# Mutations in a minibinder against the serine-protein kinase RsbW

The target is the serine-protein kinase RsbW from Pseudonocardiaceae.

Target sequence: MSEVGTSPVVRAHGVRAVEVKVFADAEQVPLLRSFAADIAMRLDFDLDAIEDLRMAVDEACSLLVRAAVPGSALACGFEPGEQVITVRVGVDATGPTPPSADAMGWQILTTLAQGVTERVEPAGGGHRVTIELTSGPAGIDSP

Starting binder sequence: GEAEHRRRRLMRIAPLVPKIRNYIEASKSEPDNGFIIFSLGHNVNMLEEAMKKDPDVAAGIDAIRRGKAVLAANRARQAQ

The two are predicted to dock like this:
């Protein structure tokens, strides 16, 4: 768990924090990954950084949809920062199983994102499960 | 440089292959499971997109072909 801090400034080009909610269905995941690509593009992410974020968001949403209470929402928030974008994805889950229990899916996230954390919290009679991703605008062209 | 860009693309391609293979295997046990079939199609599409600049990755070509065969068989069963 980390807080948005004092990272060097990356110009956000007028992009503000955005939150999108959809039904927690696998069919909705392509919409969210397209939205992530759009936001990364507006933040001047390079092509590989856009593709990395796109795939990471797709995987994070997919992991959470599997855990979601039927008929509930998948929430995806995008917070532009100075050197990173922070993406928070969350569902109301049927149980306490963390997303990292899917080792293959978790490895995809840790390979493609700069940072990945998870949270499982009691919420009412169930659990709130979230994944937080951080990624930067320059992916490959750094020496 | 160009070598680094290709390496990053391959890093995105590589994990999709075993993921697709796992959904193919799962479909043998649950051939009418909508989540498995949708997830297979989803990941085949993702792999096709990831391979646009690297169309000669043999494992990806194989995964796409086999994945599409499962999807086609499912469509045939749905049509009865």
């Amino acid at each position: 768990m980390s807080e948005v801090g004092t990272s060097p400034v990356v110009r956000a080009h007028g992009v503000r924090a955005v939150e999108v909610k959809v039904f927690a269905d696998a069919e909705q995941v392509p919409l969210l990954r397209s939205f992530a690509a759009d936001i990364a593009m507006r933040l001047d992410f390079d092509l590989d950084a856009i593709e990395d974020l796109r795939m990471a968001v797709d995987e994070a949403c997919s992991l959470l949809v599997r855990a979601a209470v039927p008929g509930s929402a998948l929430a995806c928030g995008f917070e532009p920062g100075e050197q990173v974008i922070t993406v928070r994805v969350g569902v109301d889950a049927t149980g306490p199983t963390p997303p990292s229990a899917d080792a293959m899916g978790w490895q995809i996230l840790t390979t493609l994102a700069q940072g990945v954390t998870e949270r499982v919290e009691p919420a009412g009679g169930g659990h709130r499960v979230t994944i937080e991703l951080t990624s930067g605008p320059a992916g490959i062209d750094s020496p | 440089g160009e070598a680094e860009h290709r390496r990053r693309r391959l890093m995105r391609i590589a994990p999709l292959v075993p993921k697709i293979r796992n959904y193919i295997e799962a479909s043998k046990s649950e051939p009418d499971n909508g989540f498995i079939i949708f997830s297979l199609g989803h990941n085949v599409n993702m792999l096709e997109e990831a391979m646009k600049k690297d169309p000669d990755v043999a494992a990806g070509i194989d995964a796409i072909r086999r994945g599409k065969a499962v999807l086609a068989a499912n469509r045939a069963r749905q049509a009865q």

All structures and binding effects described here, however plausible, are computed predictions and have not been measured.

(1) Pro15Ile + Ala26Glu makes the design far more likely to bind, by the model. Both positions lie in binder helix 1. Pro15 touches the target's Ile108, whereas isoleucine also reaches Met55 and Leu112 in that hydrophobic patch and should suit a helix better. The binder's Ala26 has no steady partner, but glutamate forms a salt bridge with target Arg66. Either mutation could account for the gain, and both enter the parent sequence, on which subsequent mutations are made.

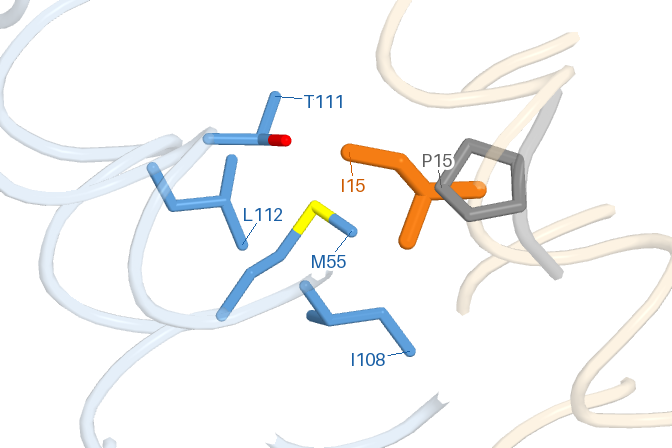
Pro15Ile, with the old side chain in gray, the new one in orange, and target Met55, Ile108, Thr111 and Leu112 in blue. The close-ups each come from a single predicted structure, whose polar contacts are dashed; some don't hold up in repeat predictions, and the text doesn't count them.

(2) With Leu16Pro + Asn22Glu, the modelled interaction gets much weaker. In the parent sequence, these helix 1 residues rest against target Met55 and Met104, respectively. The variant cannot be placed reliably on the target. Proline may distort the helix, though its effect is not separated from that of the new charge.

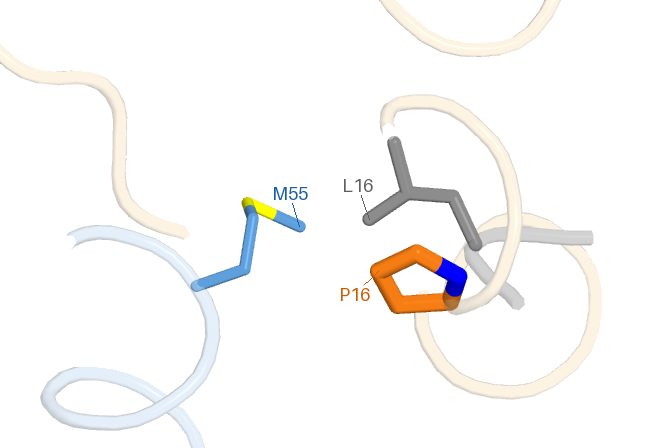
Leu16Pro beside target Met55.

(3) Arg12His + Tyr23Arg greatly weakens the modelled interaction. In binder helix 1, Arg12 forms salt bridges with target Asp48 and Asp52; the shorter, mostly neutral histidine replaces these with a hydrogen bond to Asp52. Further along, Tyr23 only grazes target Ser62 and Arg66, and arginine brings a like charge close to the latter. Both changes plausibly spoil the electrostatic match.

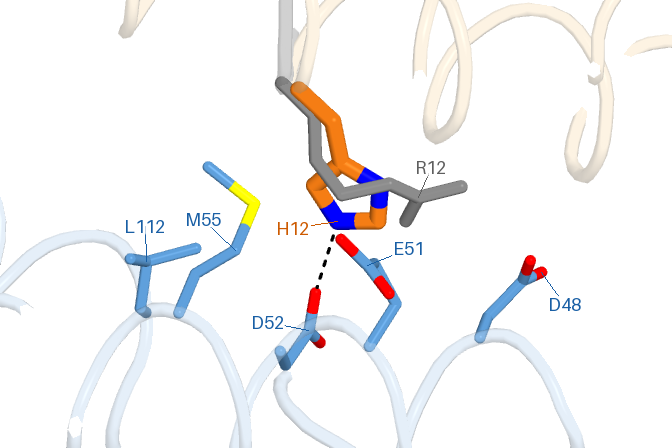
Arg12His among target Asp48, Glu51, Asp52 and Met55.

(4) The Tyr23Arg + Glu26Asp variant is far less likely to bind, by the model. No dependable bound structure emerges, so its contacts are unknown. Both binder positions lie near target Arg66, which arginine might repel and the shorter aspartate might fail to reach.

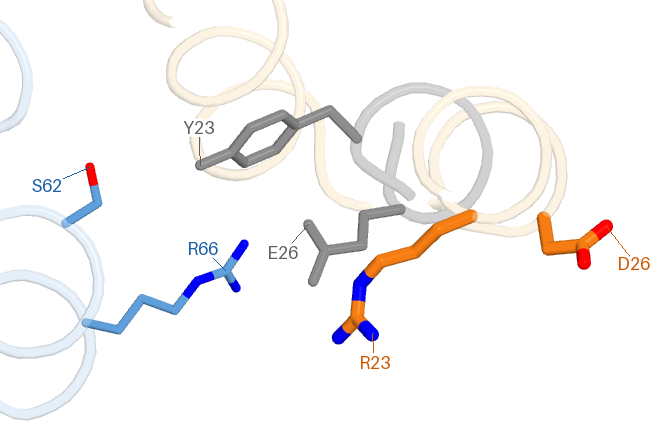
Tyr23Arg + Glu26Asp near target Ser62 and Arg66, with the variant laid onto the parent's pose.

(5) His5Asn + Lys19Gly leaves the modelled interaction much weaker, and the binding geometry uncertain. In helix 1 of the parent sequence, His5 hydrogen-bonds to target Asp48, while Lys19 pairs with target Asp58 and Glu59 and lies against Ile108. Glycine can supply none of lysine's side-chain contacts and tends to loosen helices, although the asparagine may also contribute.

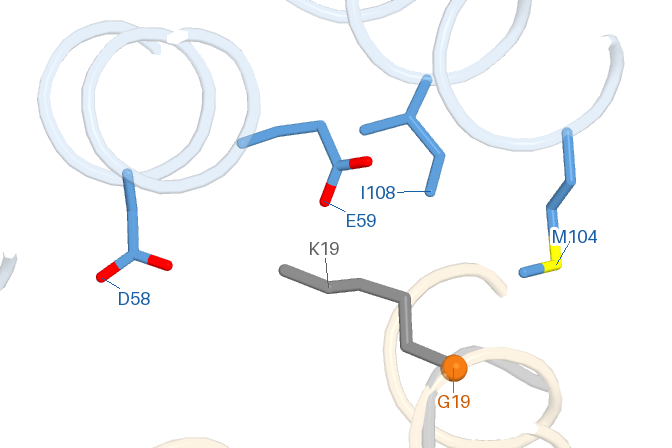
Lys19Gly with target Asp58, Glu59, Met104 and Ile108.

(6) Met46Glu makes binding less likely, by the model. Met46, in binder helix 2, lies against target Arg33 and Asp58. Glutamate instead forms salt bridges with target Arg33 and Arg54. These apparently do not repay the lost packing and the cost of drawing a charge out of water near an acidic residue.

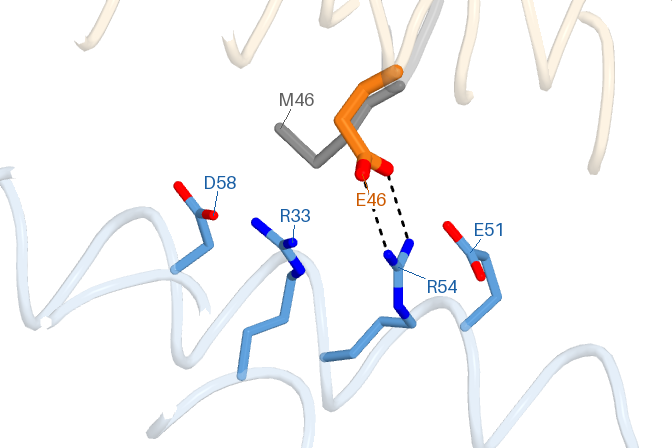
Met46Glu among target Arg33, Glu51, Arg54 and Asp58.

(7) With Arg12Lys + Glu26Asp, the modelled interaction becomes far weaker. Both mutations preserve charge, yet the binder finds no well-defined position. The parent's salt bridges to target Asp48, Asp52 and Arg66 may depend on side-chain length and shape, but this pair does not show which mutation matters more.

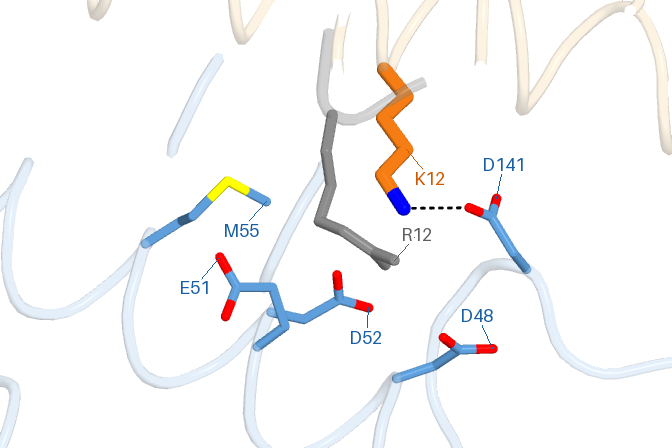
Arg12Lys beside target Asp48, Glu51, Asp52 and Met55.

(8) Arg12Thr alone makes the design much less likely to bind, by the model. Threonine loses the salt bridges to target Asp48 and Asp52 and merely brushes Met55, Thr111 and Leu112. The binder shifts, breaking the links from its His5 to target Asp48 and from its Lys19 to target Asp58. Arg12 therefore appears to anchor helix 1.

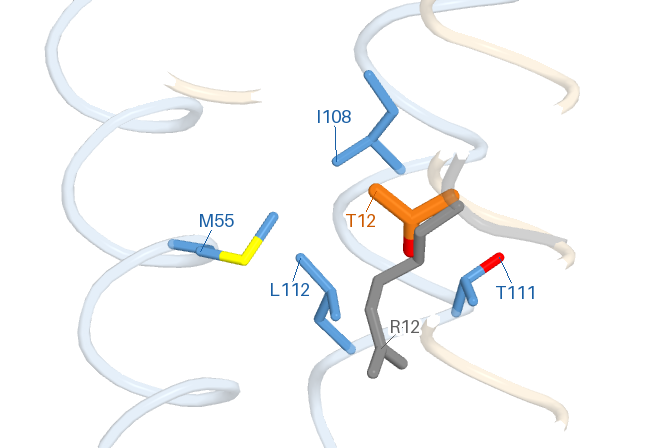
Arg12Thr near target Met55, Ile108, Thr111 and Leu112, with the old binder laid onto the new pose.

(9) Phe35Gln strengthens the modelled interaction. In binder helix 2, phenylalanine contacts target Ala26, Val65 and Arg66. Glutamine stays against target Ala26 and adds a hydrogen bond to its backbone, while binder Arg8 gains contact with target Ile140. A polar side chain seems able to replace the ring here, and Gln35 joins the parent sequence.

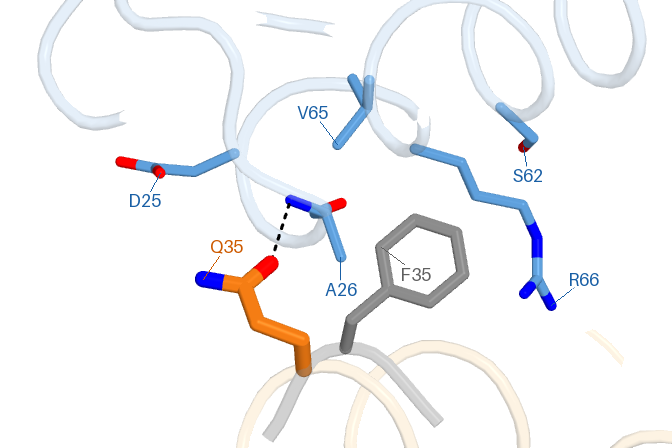
Phe35Gln with target Asp25, Ala26, Val65 and Arg66.

(10) After Arg12Glu, binding is far less likely, by the model. Glutamate still touches target Met55, but it forfeits the salt bridges to Asp48 and Asp52 and sits close to the similarly charged Glu51. This acidic stretch of the target probably repels it.

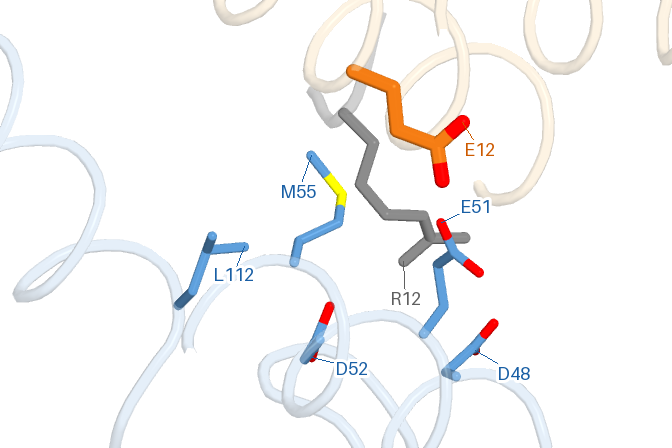
Arg12Glu among target Asp48, Glu51, Asp52 and Met55.

(11) Lys19Leu + Glu26Leu sharply weakens the modelled interaction and yields no trustworthy complex. Leucine favors helices, but it can replace neither the lysine's salt bridges to target Asp58 and Glu59 nor the glutamate's to target Arg66. Losing this charge pairing, at one site or both, is the likely cause.

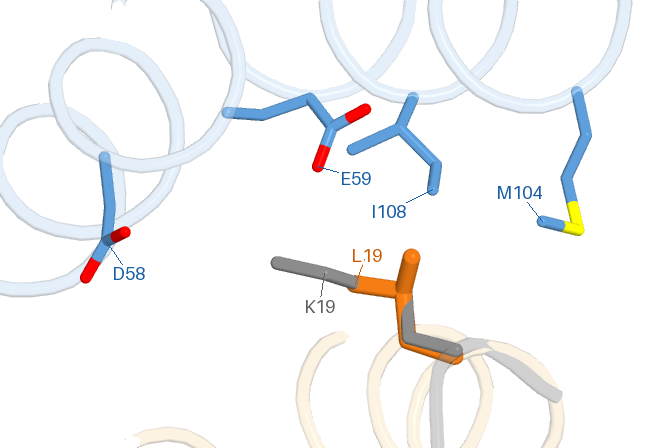
Lys19Leu beside target Asp58, Glu59, Met104 and Ile108.

(12) The Pro18Ala + His42Ser variant is more likely to bind, by the model. Binder position 18 only skims target Met104 with either residue, so any benefit from alanine may come from a more regular helix 1. In helix 2, His42 touches target Pro30 and hydrogen-bonds to Asp58, whereas the smaller serine bonds to target Arg33. Binder Arg8 also trades its contact with target Ile140 for a hydrogen bond to the Ala138 backbone. The mutations cannot be credited separately, and both pass into the parent sequence.

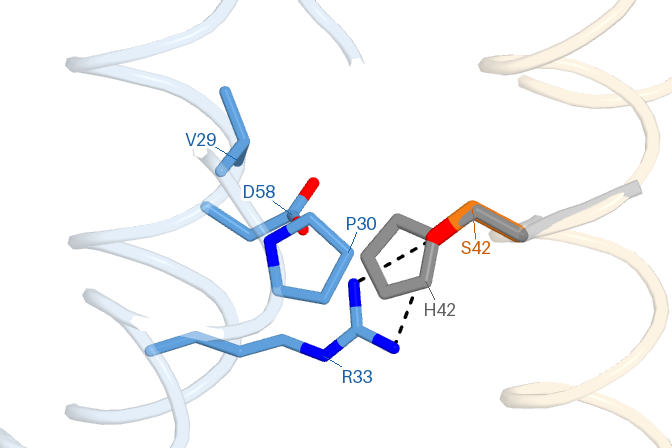
His42Ser among target Val29, Pro30, Arg33 and Asp58.

(13) With Ala18Arg + Glu49Val, the modelled interaction gets much weaker. The new arginine hydrogen-bonds to target Gln107, and position 49, in binder helix 2, has no lasting partner before or after. Binder Met46 loses touch with target Asp58, but the contacts do not explain so large a decline.

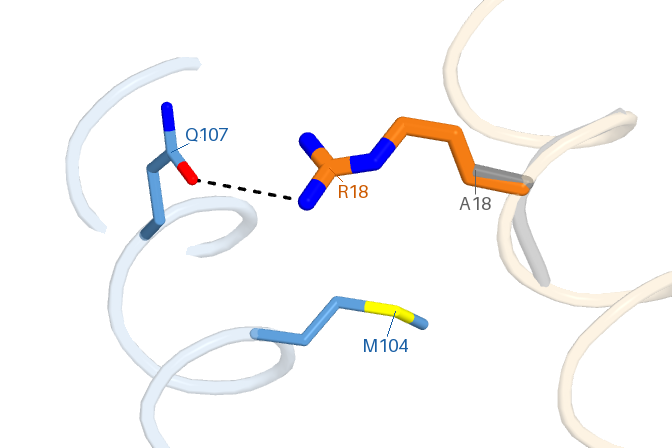
Ala18Arg beside target Met104 and Gln107.

(14) Glu26Asp by itself leaves the design far less likely to bind, by the model. Aspartate, a methylene group shorter, loses the salt bridge to target Arg66, and a new pairing of binder Lys53 with target Glu51 does not compensate. Reach seems essential here, and this mutation could suffice to explain variants 4 and 7.

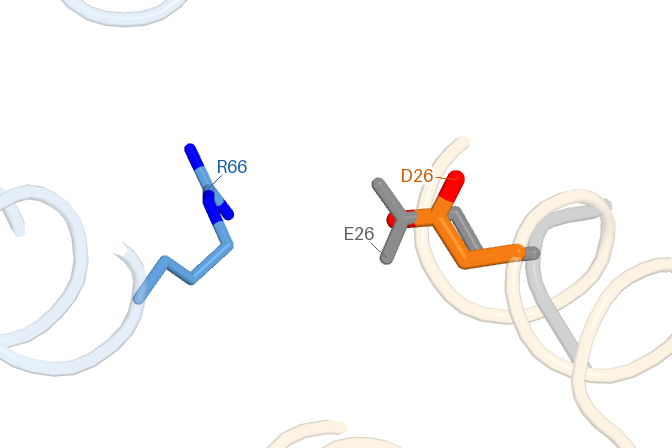
Glu26Asp with target Arg66.

(15) Gln35Phe + Ala69Glu leaves the modelled interaction essentially unchanged. Phenylalanine gives up the backbone hydrogen bond but lies against target Ala26, Ser62, Val65 and Arg66. Position 69, in binder helix 3, makes no steady contact either way. Glutamine's advantage in variant 9 may depend on its surroundings, or Glu69 may offset its loss. The parent sequence is retained.

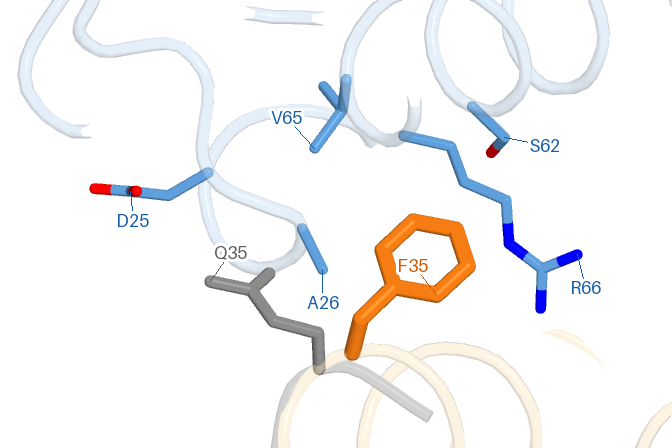
Gln35Phe among target Ala26, Ser62, Val65 and Arg66.

(16) Arg12Asn + Glu26Asp makes binding much less likely, by the model. Asparagine touches target Met55 and hydrogen-bonds to Asp52 but cannot form arginine's salt bridges, while the new aspartate scarcely reaches target Arg66. Since Glu26Asp is damaging alone, the asparagine's share is uncertain.

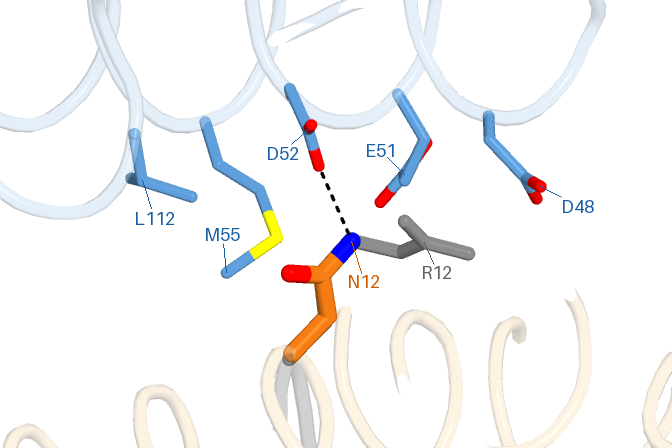
Arg12Asn beside target Asp48, Glu51, Asp52 and Met55.

(17) With Leu16Phe + Ser39Gln, the modelled interaction is far weaker, and no reliable arrangement is found. In the parent sequence, Leu16 sits against target Met55, and Ser39 in helix 2 lightly touches target Ala26. Both replacements are larger, so either might crowd the interface or the binder's own helices.

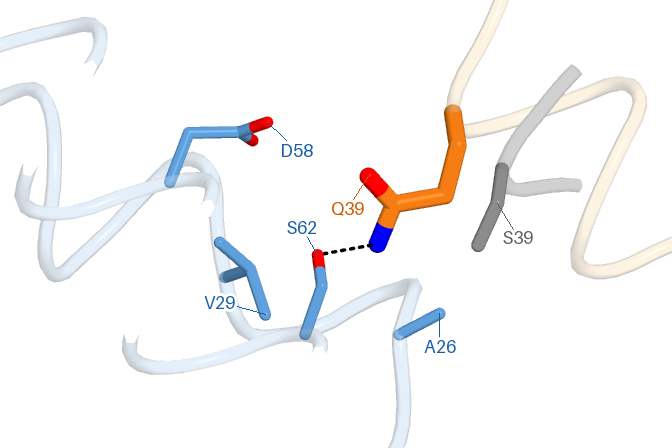
Ser39Gln with target Ala26, Val29, Asp58 and Ser62.

(18) The Arg7Glu + Arg8Lys variant is about as likely to bind as the parent sequence, by the model. Early in binder helix 1, position 7 loses its salt bridge to target Asp141. Position 8 stays against target Asp48 but loses its links to Asp52 and the Ala138 backbone. These contacts appear dispensable, perhaps because they lie at the rim of the site. Neither mutation is kept.

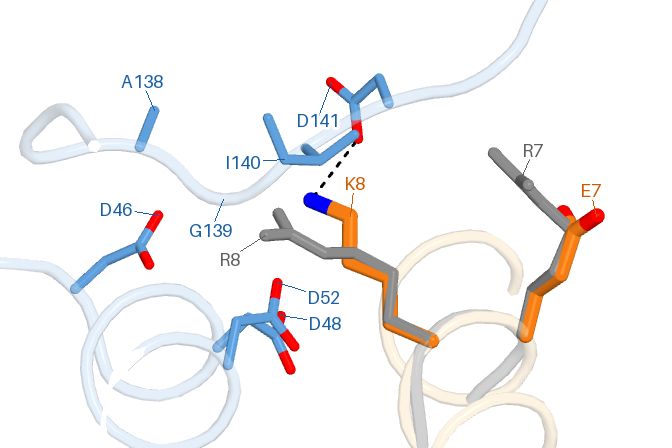
Arg7Glu + Arg8Lys near target Asp48, Asp52, Ala138 and Asp141.

(19) Tyr23Arg alone makes the modelled interaction much weaker. Arginine only skims target Ser62, and the binder moves, losing its hydrogen bonds to the backbones of target Ala26 and Ala138, along with the contact between its Met46 and target Asp58. Repulsion from target Arg66, also suggested by variant 3, may drive the shift. Even a position with little direct contact can thus be sensitive to mutation.

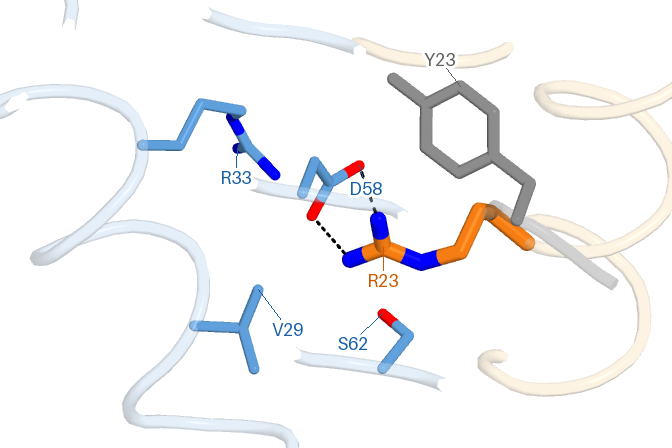
Tyr23Arg with target Val29, Arg33, Asp58 and Ser62, the old binder being laid onto the new pose.

The best design overall is variant 12, which carries Pro15Ile + Pro18Ala + Ala26Glu + Phe35Gln + His42Ser. By the model, it is far more likely to bind than the starting design.

Final binder sequence: GEAEHRRRRLMRIAILVAKIRNYIEESKSEPDNGQIIFSLGSNVNMLEEAMKKDPDVAAGIDAIRRGKAVLAANRARQAQ

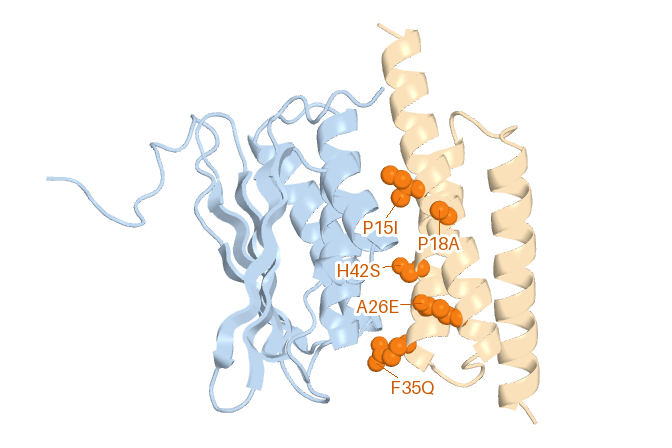
The whole final complex, with the target in pale blue, the binder in pale orange, and side chains that differ from the start as orange spheres.

The predictions favor a binder whose helix 1 matches the target's charges with long side chains: Arg12 for target Asp48 and Asp52, Glu26 for target Arg66, and probably Lys19, changed only in paired mutations, for target Asp58 and Glu59. Between these, the favored designs have aliphatic residues, with Ile15 on the target's Met55, Ile108 and Leu112 patch and binder Leu16 alongside. On helix 2, the predictions prefer methionine to glutamate at 46, accept glutamine or phenylalanine at 35, and favor serine at 42 when it accompanies alanine at 18 in helix 1.

They argue against replacing the binder's Arg12, shortening its Glu26 or placing arginine at 23. Less certainly, since the evidence comes from paired mutations, they also disfavor proline or glycine within the contact region of helix 1, bulkier residues at 16 and 39, and arginine at 18 combined with valine at 49.